# Nanobody edits against a DUF892 family protein

The surface covered by this nanobody was a mostly helical patch of a DUF892 family protein from Hyphomicrobiales, where acidic side chains lay among methionines and leucines. All structures and binding outcomes here were computed, and none was measured.

Target: MSEDHNAEFDCAGADSLESRAMALVNPASGLANDFLNVYNEILMLIELLPTMPELADDIAAWRPTSYRAYFLQSPLPGSAEALSVYARLDPGFRALFEASVEKLAECGVGAVDAISRAVASGAGDCGEQISEICAQATAHLRGRLHAAELLINHGHLVEGRDPQAIANELFSAA

Starting nanobody: DVQLQESGGGLVQAGGSLRLSCAASGSVSRFLLMGWWRQAPGKEREFVARIRKDGDIKLADSVKGRFTISIDSAENTLALQMNRLKPEDTAVYYCFALRGRAYWGQGTQVTVSS

Numbering runs sequentially along each chain, without an antibody scheme. Each step edited the current lead, the best design so far, and was compared with it. Residues belong to the binder unless labelled as the target's.

## Step 1: L33→S

L33→S in CDR1 scored far below the starting design. Leucine had rested against target D58, and with serine no reliable pose emerged. A small polar side chain probably left too much of that space empty.

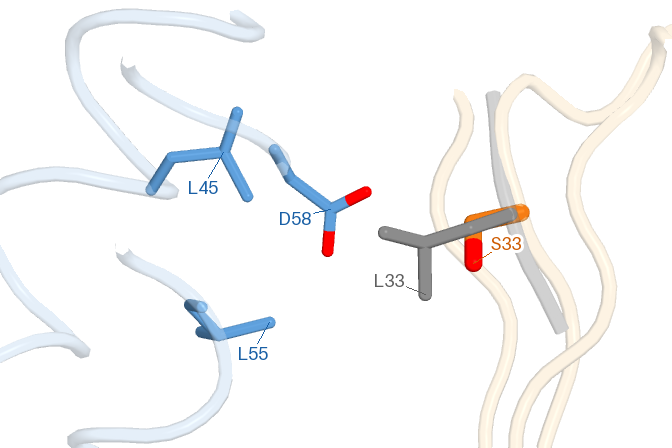
L33→S near target L45, L55 and D58, with the old side chain gray, the new one orange and target residues blue. Dashes in these pictures mark polar contacts in a single prediction; only those that persist from model to model count as bonds in the text.

## Step 2: L32→K and L98→P

With L32→K in CDR1 and L98→P in CDR3, predicted affinity fell sharply. L32 had touched target E41 and L45, and L98 target M44 and L45. The variant could not be placed with confidence. Either the charge near a greasy patch or proline's backbone constraint could have been responsible.

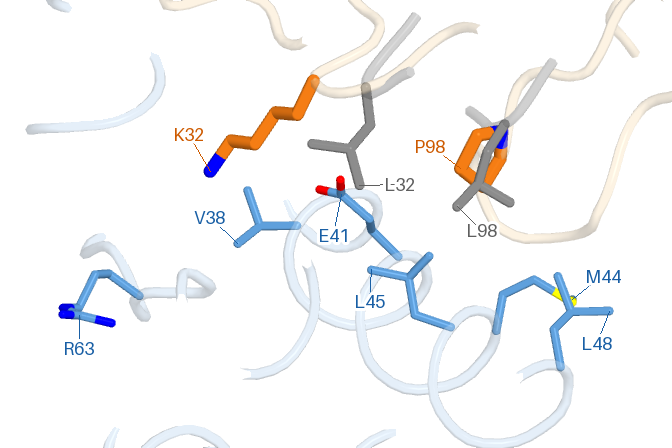
L32→K and L98→P near target E41, M44, L45 and L48.

## Step 3: L32→H and R99→F

L32→H with R99→F in CDR3 raised computed binding, and the pair became the current lead. Histidine kept the contact with target E41 but lost target L45. R99 had grazed target N37 and E41, whereas phenylalanine grazed only E41. Elsewhere, R52 stopped packing against target D58. These thinner contacts did not explain the gain.

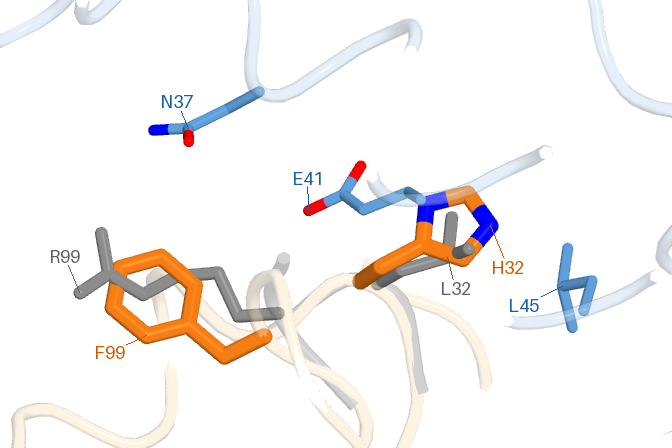
L32→H and R99→F near target N37, E41 and L45.

## Step 4: S29→L and R101→D

S29→L in CDR1 and R101→D in CDR3 together scored above the current lead and were carried forward. Neither residue at 29 touched the target consistently, and both residues at 101 only brushed target M44. The contacts offered no clear reason, and neither edit could be credited alone.

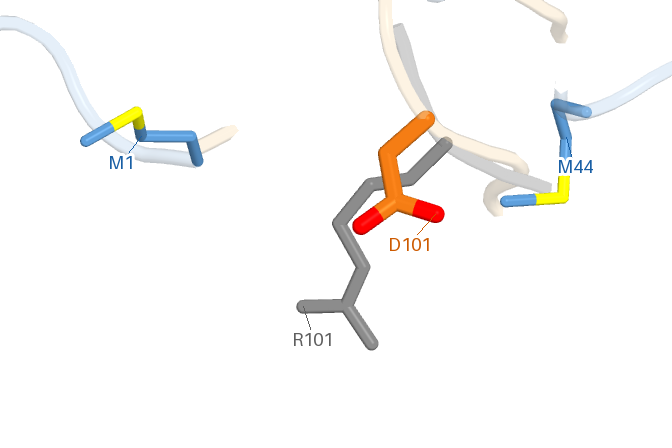
R101→D near target M1 and M44.

## Step 5: R30→K and D101→S

Computed binding went far down after R30→K in CDR1 and D101→S. Arginine had formed a salt bridge with target D34 and leaned on target L76, while lysine held no lasting contact despite having the same charge. Serine still skimmed target M44. The lost CDR1 contacts were a plausible cause, though the edits were not separated.

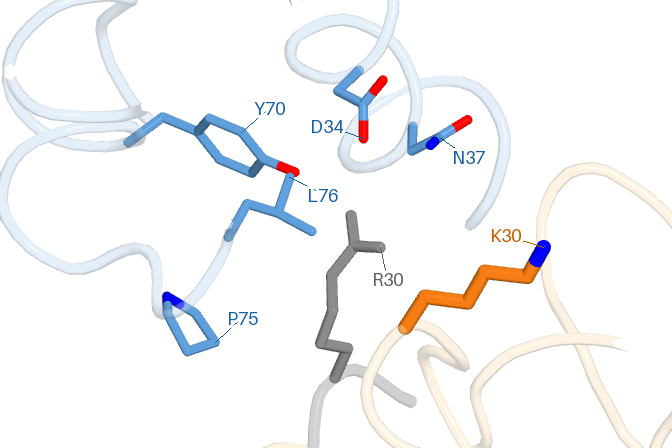
R30→K near target D34, P75 and L76.

## Step 6: L33→Q and F96→Y

The combination of L33→Q and F96→Y in CDR3 was computed to be strongly unfavorable. Glutamine only grazed target L55 and D58, and tyrosine kept phenylalanine's contact with target M52 but lost target L48. The pose shifted, R30 left target D34 and L76, and R50 no longer packed against target D58. Added polarity may have suited these packing positions poorly.

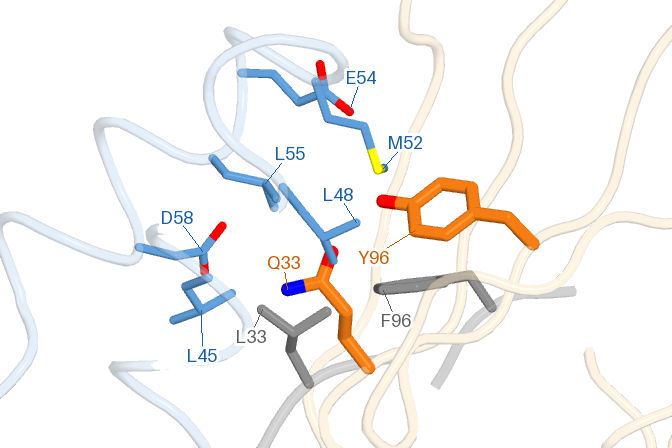
L33→Q and F96→Y near target L48, M52, L55 and D58.

## Step 7: H32→A

Predicted affinity rose with H32→A, which joined the current lead. Alanine lay against target E41 just as histidine had. Since this edit came alone, it suggested that a methyl group was enough here and fitted more easily than a ring.

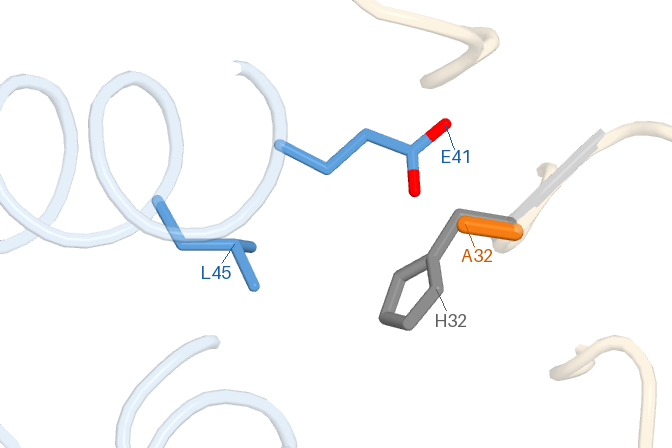
H32→A near target E41 and L45.

## Step 8: R30→L and K58→R

R30→L with K58→R in CDR2 scored about level with the current lead and was not kept. Leucine gave up the salt bridge to target D34 but touched target P75 as well as L76, perhaps in compensation. Arginine preserved both of lysine's links, a hydrogen bond to the backbone of target E54 and a salt bridge with target D57.

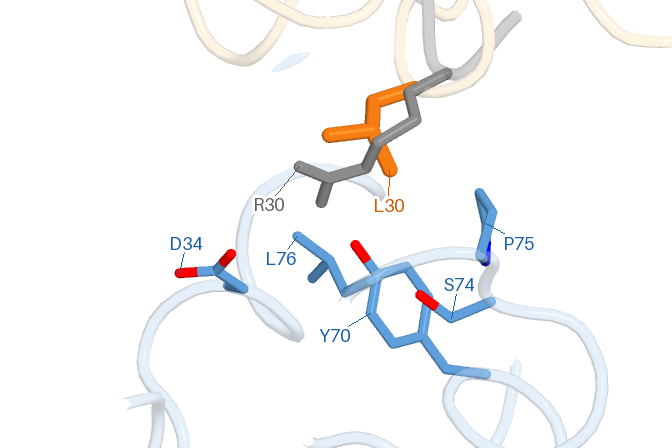
R30→L near target D34, P75 and L76.

## Step 9: A32→H and K58→Y

A32→H and K58→Y lowered predicted affinity. Position 32 still met target E41, but the edit undid the favorable change of step 7. Tyrosine merely rested on target E54, without lysine's backbone hydrogen bond or its salt bridge to target D57. Both edits may have contributed.

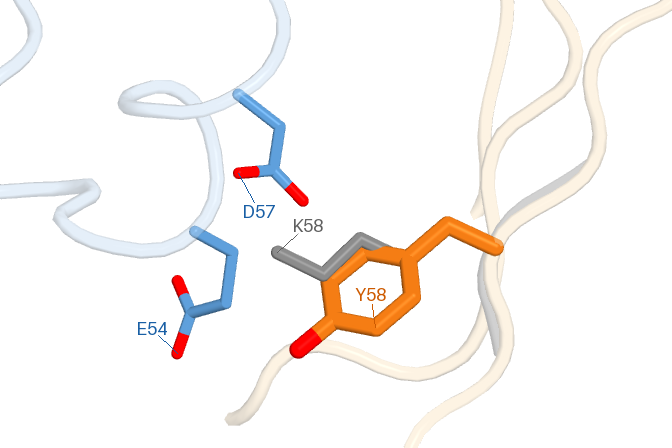
K58→Y near target E54 and D57.

## Step 10: R30→I and L98→K

The variant carrying R30→I and L98→K scored far below the current lead. No dependable pose remained to replace R30's contacts with target D34 and L76, or L98's with target E41, M44 and L45. Since leucine had been tolerated at 30, the likelier problem was a charge facing the target's methionine and leucine.

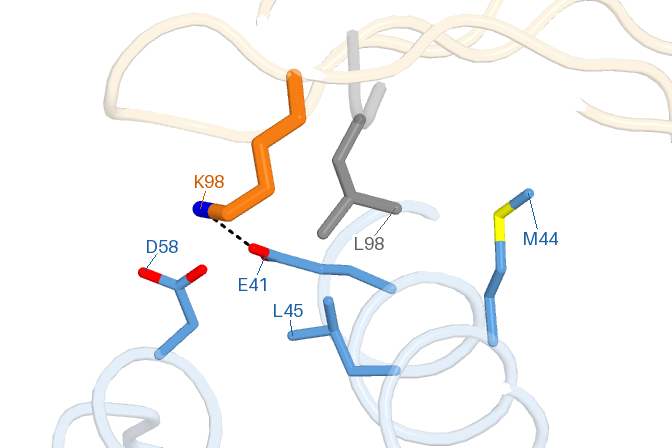
L98→K near target E41, M44 and L45.

## Step 11: L33→R and R50→H

L33→R with R50→H in CDR2 sent computed binding steeply down, leaving no trustworthy pose. Both original residues had pressed against target D58, and R50 had also formed a salt bridge with it. Histidine is shorter and mostly neutral, and a new arginine at 33 apparently could not compensate.

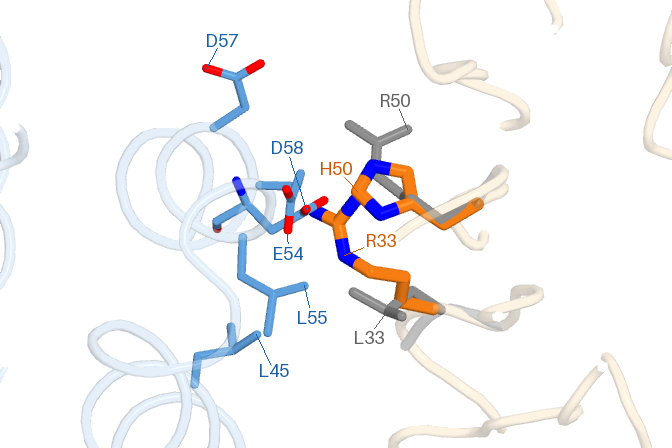
L33→R and R50→H, laid onto the earlier design's pose, near target L55, D57 and D58.

## Step 12: L33→F and D101→G

Predicted affinity fell a long way with L33→F and D101→G. Phenylalanine reached target L45 and L55 in addition to D58, while glycine still barely met target M44. F99 gained target N37, but R52 lost its packing on target D58 and F96 lost target M52. The ring may have displaced its neighbors, or glycine may have loosened CDR3.

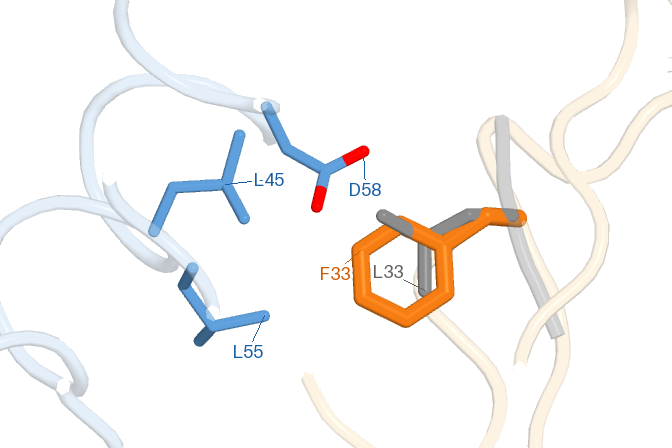
L33→F near target L45, L55 and D58.

## Step 13: L98→F

On its own, L98→F was computed to be highly unfavorable. The ring kept leucine's contacts with target E41, M44 and L45 and added target L48, while F99 picked up target N37. However, F96 lost target L48, and G100 lost its backbone hydrogen bond to target E41. The extra bulk seemed to disturb the loop's fit.

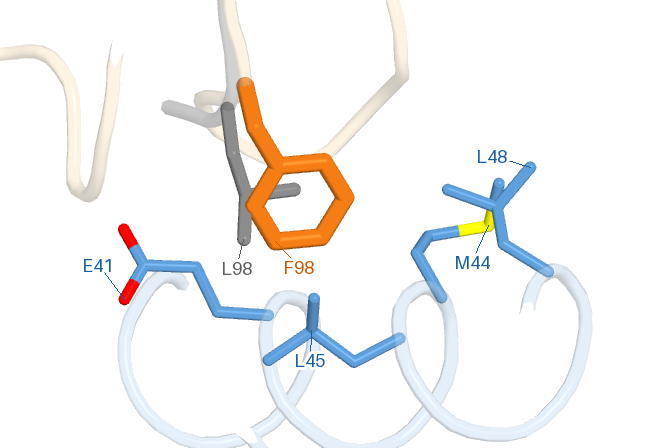
L98→F near target E41, M44, L45 and L48.

## Step 14: L98→K and G100→Y

Computed binding dropped heavily with L98→K and G100→Y in CDR3. As in step 10, a variant with lysine at 98 had no convincing pose. The edits put at risk both L98's packing around target M44 and L45 and G100's backbone hydrogen bond to target E41, so tyrosine's own effect was unclear.

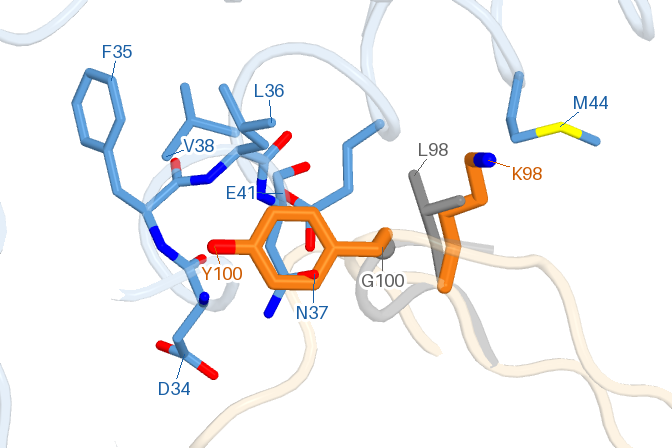
L98→K and G100→Y, laid onto the earlier design's pose, near target N37, E41 and M44.

## Step 15: R52→N and G100→M

R52→N in CDR2 with G100→M scored below the current lead. Asparagine hardly reached target D58, where arginine had packed and formed a salt bridge. Methionine traded glycine's hydrogen bond to target E41 for contact with target N37 and N40. K53 gained a salt bridge to target E41 and A102 met target L48, but W37, R50 and L98 lost packing on target L55, D58 and E41, respectively. The losses apparently outweighed the gains.

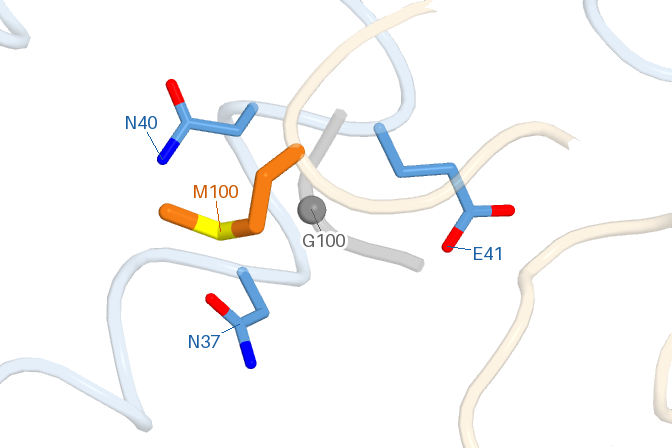
G100→M near target N37, N40 and E41.

## Step 16: R52→Q

After R52→Q, predicted affinity fell. Glutamine formed a hydrogen bond to target D58 in place of arginine's salt bridge and packing. This single edit suggested that a neutral donor was a poorer partner for the aspartate than a long, charged side chain.

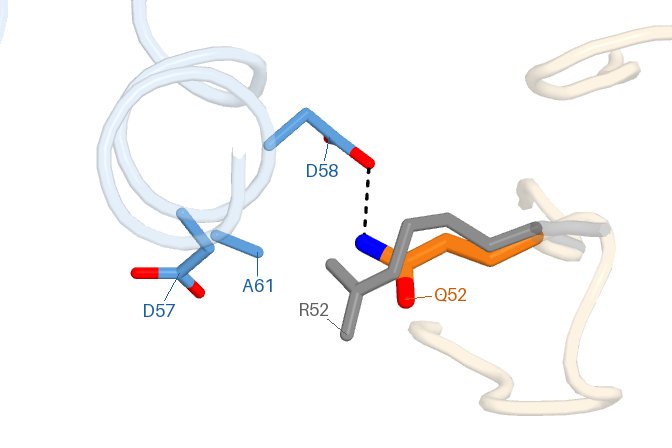
R52→Q near target D57, D58 and A61.

## Step 17: R52→I and G100→P

R52→I and G100→P were computed to be very unfavorable together. Isoleucine lost the salt bridge and only brushed target D58, against which L33 and R50 also stopped packing. Proline, which lacks a backbone NH, touched target N40 but lost the hydrogen bond to target E41. A new contact between A102 and target L48 evidently did not make up for this.

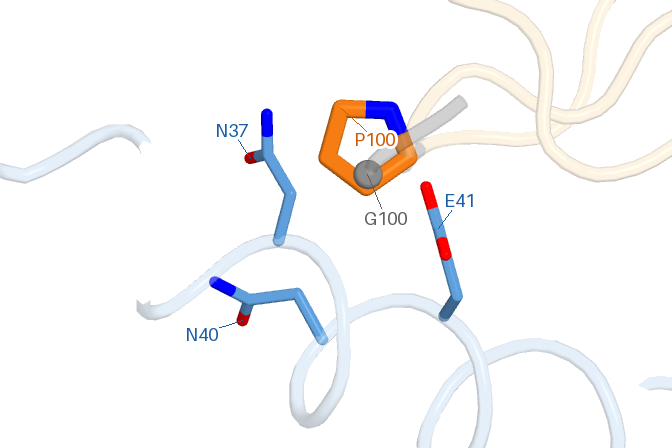
G100→P near target N37, N40 and E41.

## The resulting design

The best design was the one from step 7, carrying S29→L, L32→A, R99→F and R101→D. It scored far above the start and had a confidently predicted interface.

Final nanobody: DVQLQESGGGLVQAGGSLRLSCAASGSVLRFALMGWWRQAPGKEREFVARIRKDGDIKLADSVKGRFTISIDSAENTLALQMNRLKPEDTAVYYCFALFGDAYWGQGTQVTVSS

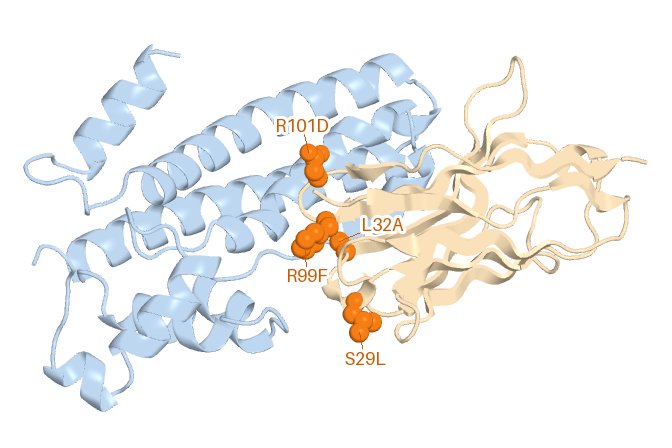
The final complex, with the target pale blue, the binder pale orange and side chains that differ from the start as orange spheres.

## What the target wants from a binder

The predictions favored positive charge along the target's acidic stretch: arginines at 50 and 52 for target D58, and lysine or arginine at 58 for target E54 and D57. Position 30 did well with arginine bridging to target D34, or with leucine against target P75 and L76.

They also favored closely fitted hydrophobic packing. L98 covered target M44 and L45, L33 lay against target D58, and F96 joined framework W37 and W104 around target M52. Alanine at 32 and the backbone of G100 suited target E41. L29, F99 and D101 came in through favorable pairs, but their individual roles remained unresolved.

The changes to avoid, by these predictions, were polar, charged or bulkier replacements for L33 and L98, removal of the arginines facing target D58, and substitutions for G100, although many were tried only in pairs. A side chain that touched more of the target often scored lower when its neighbors lost their own contacts.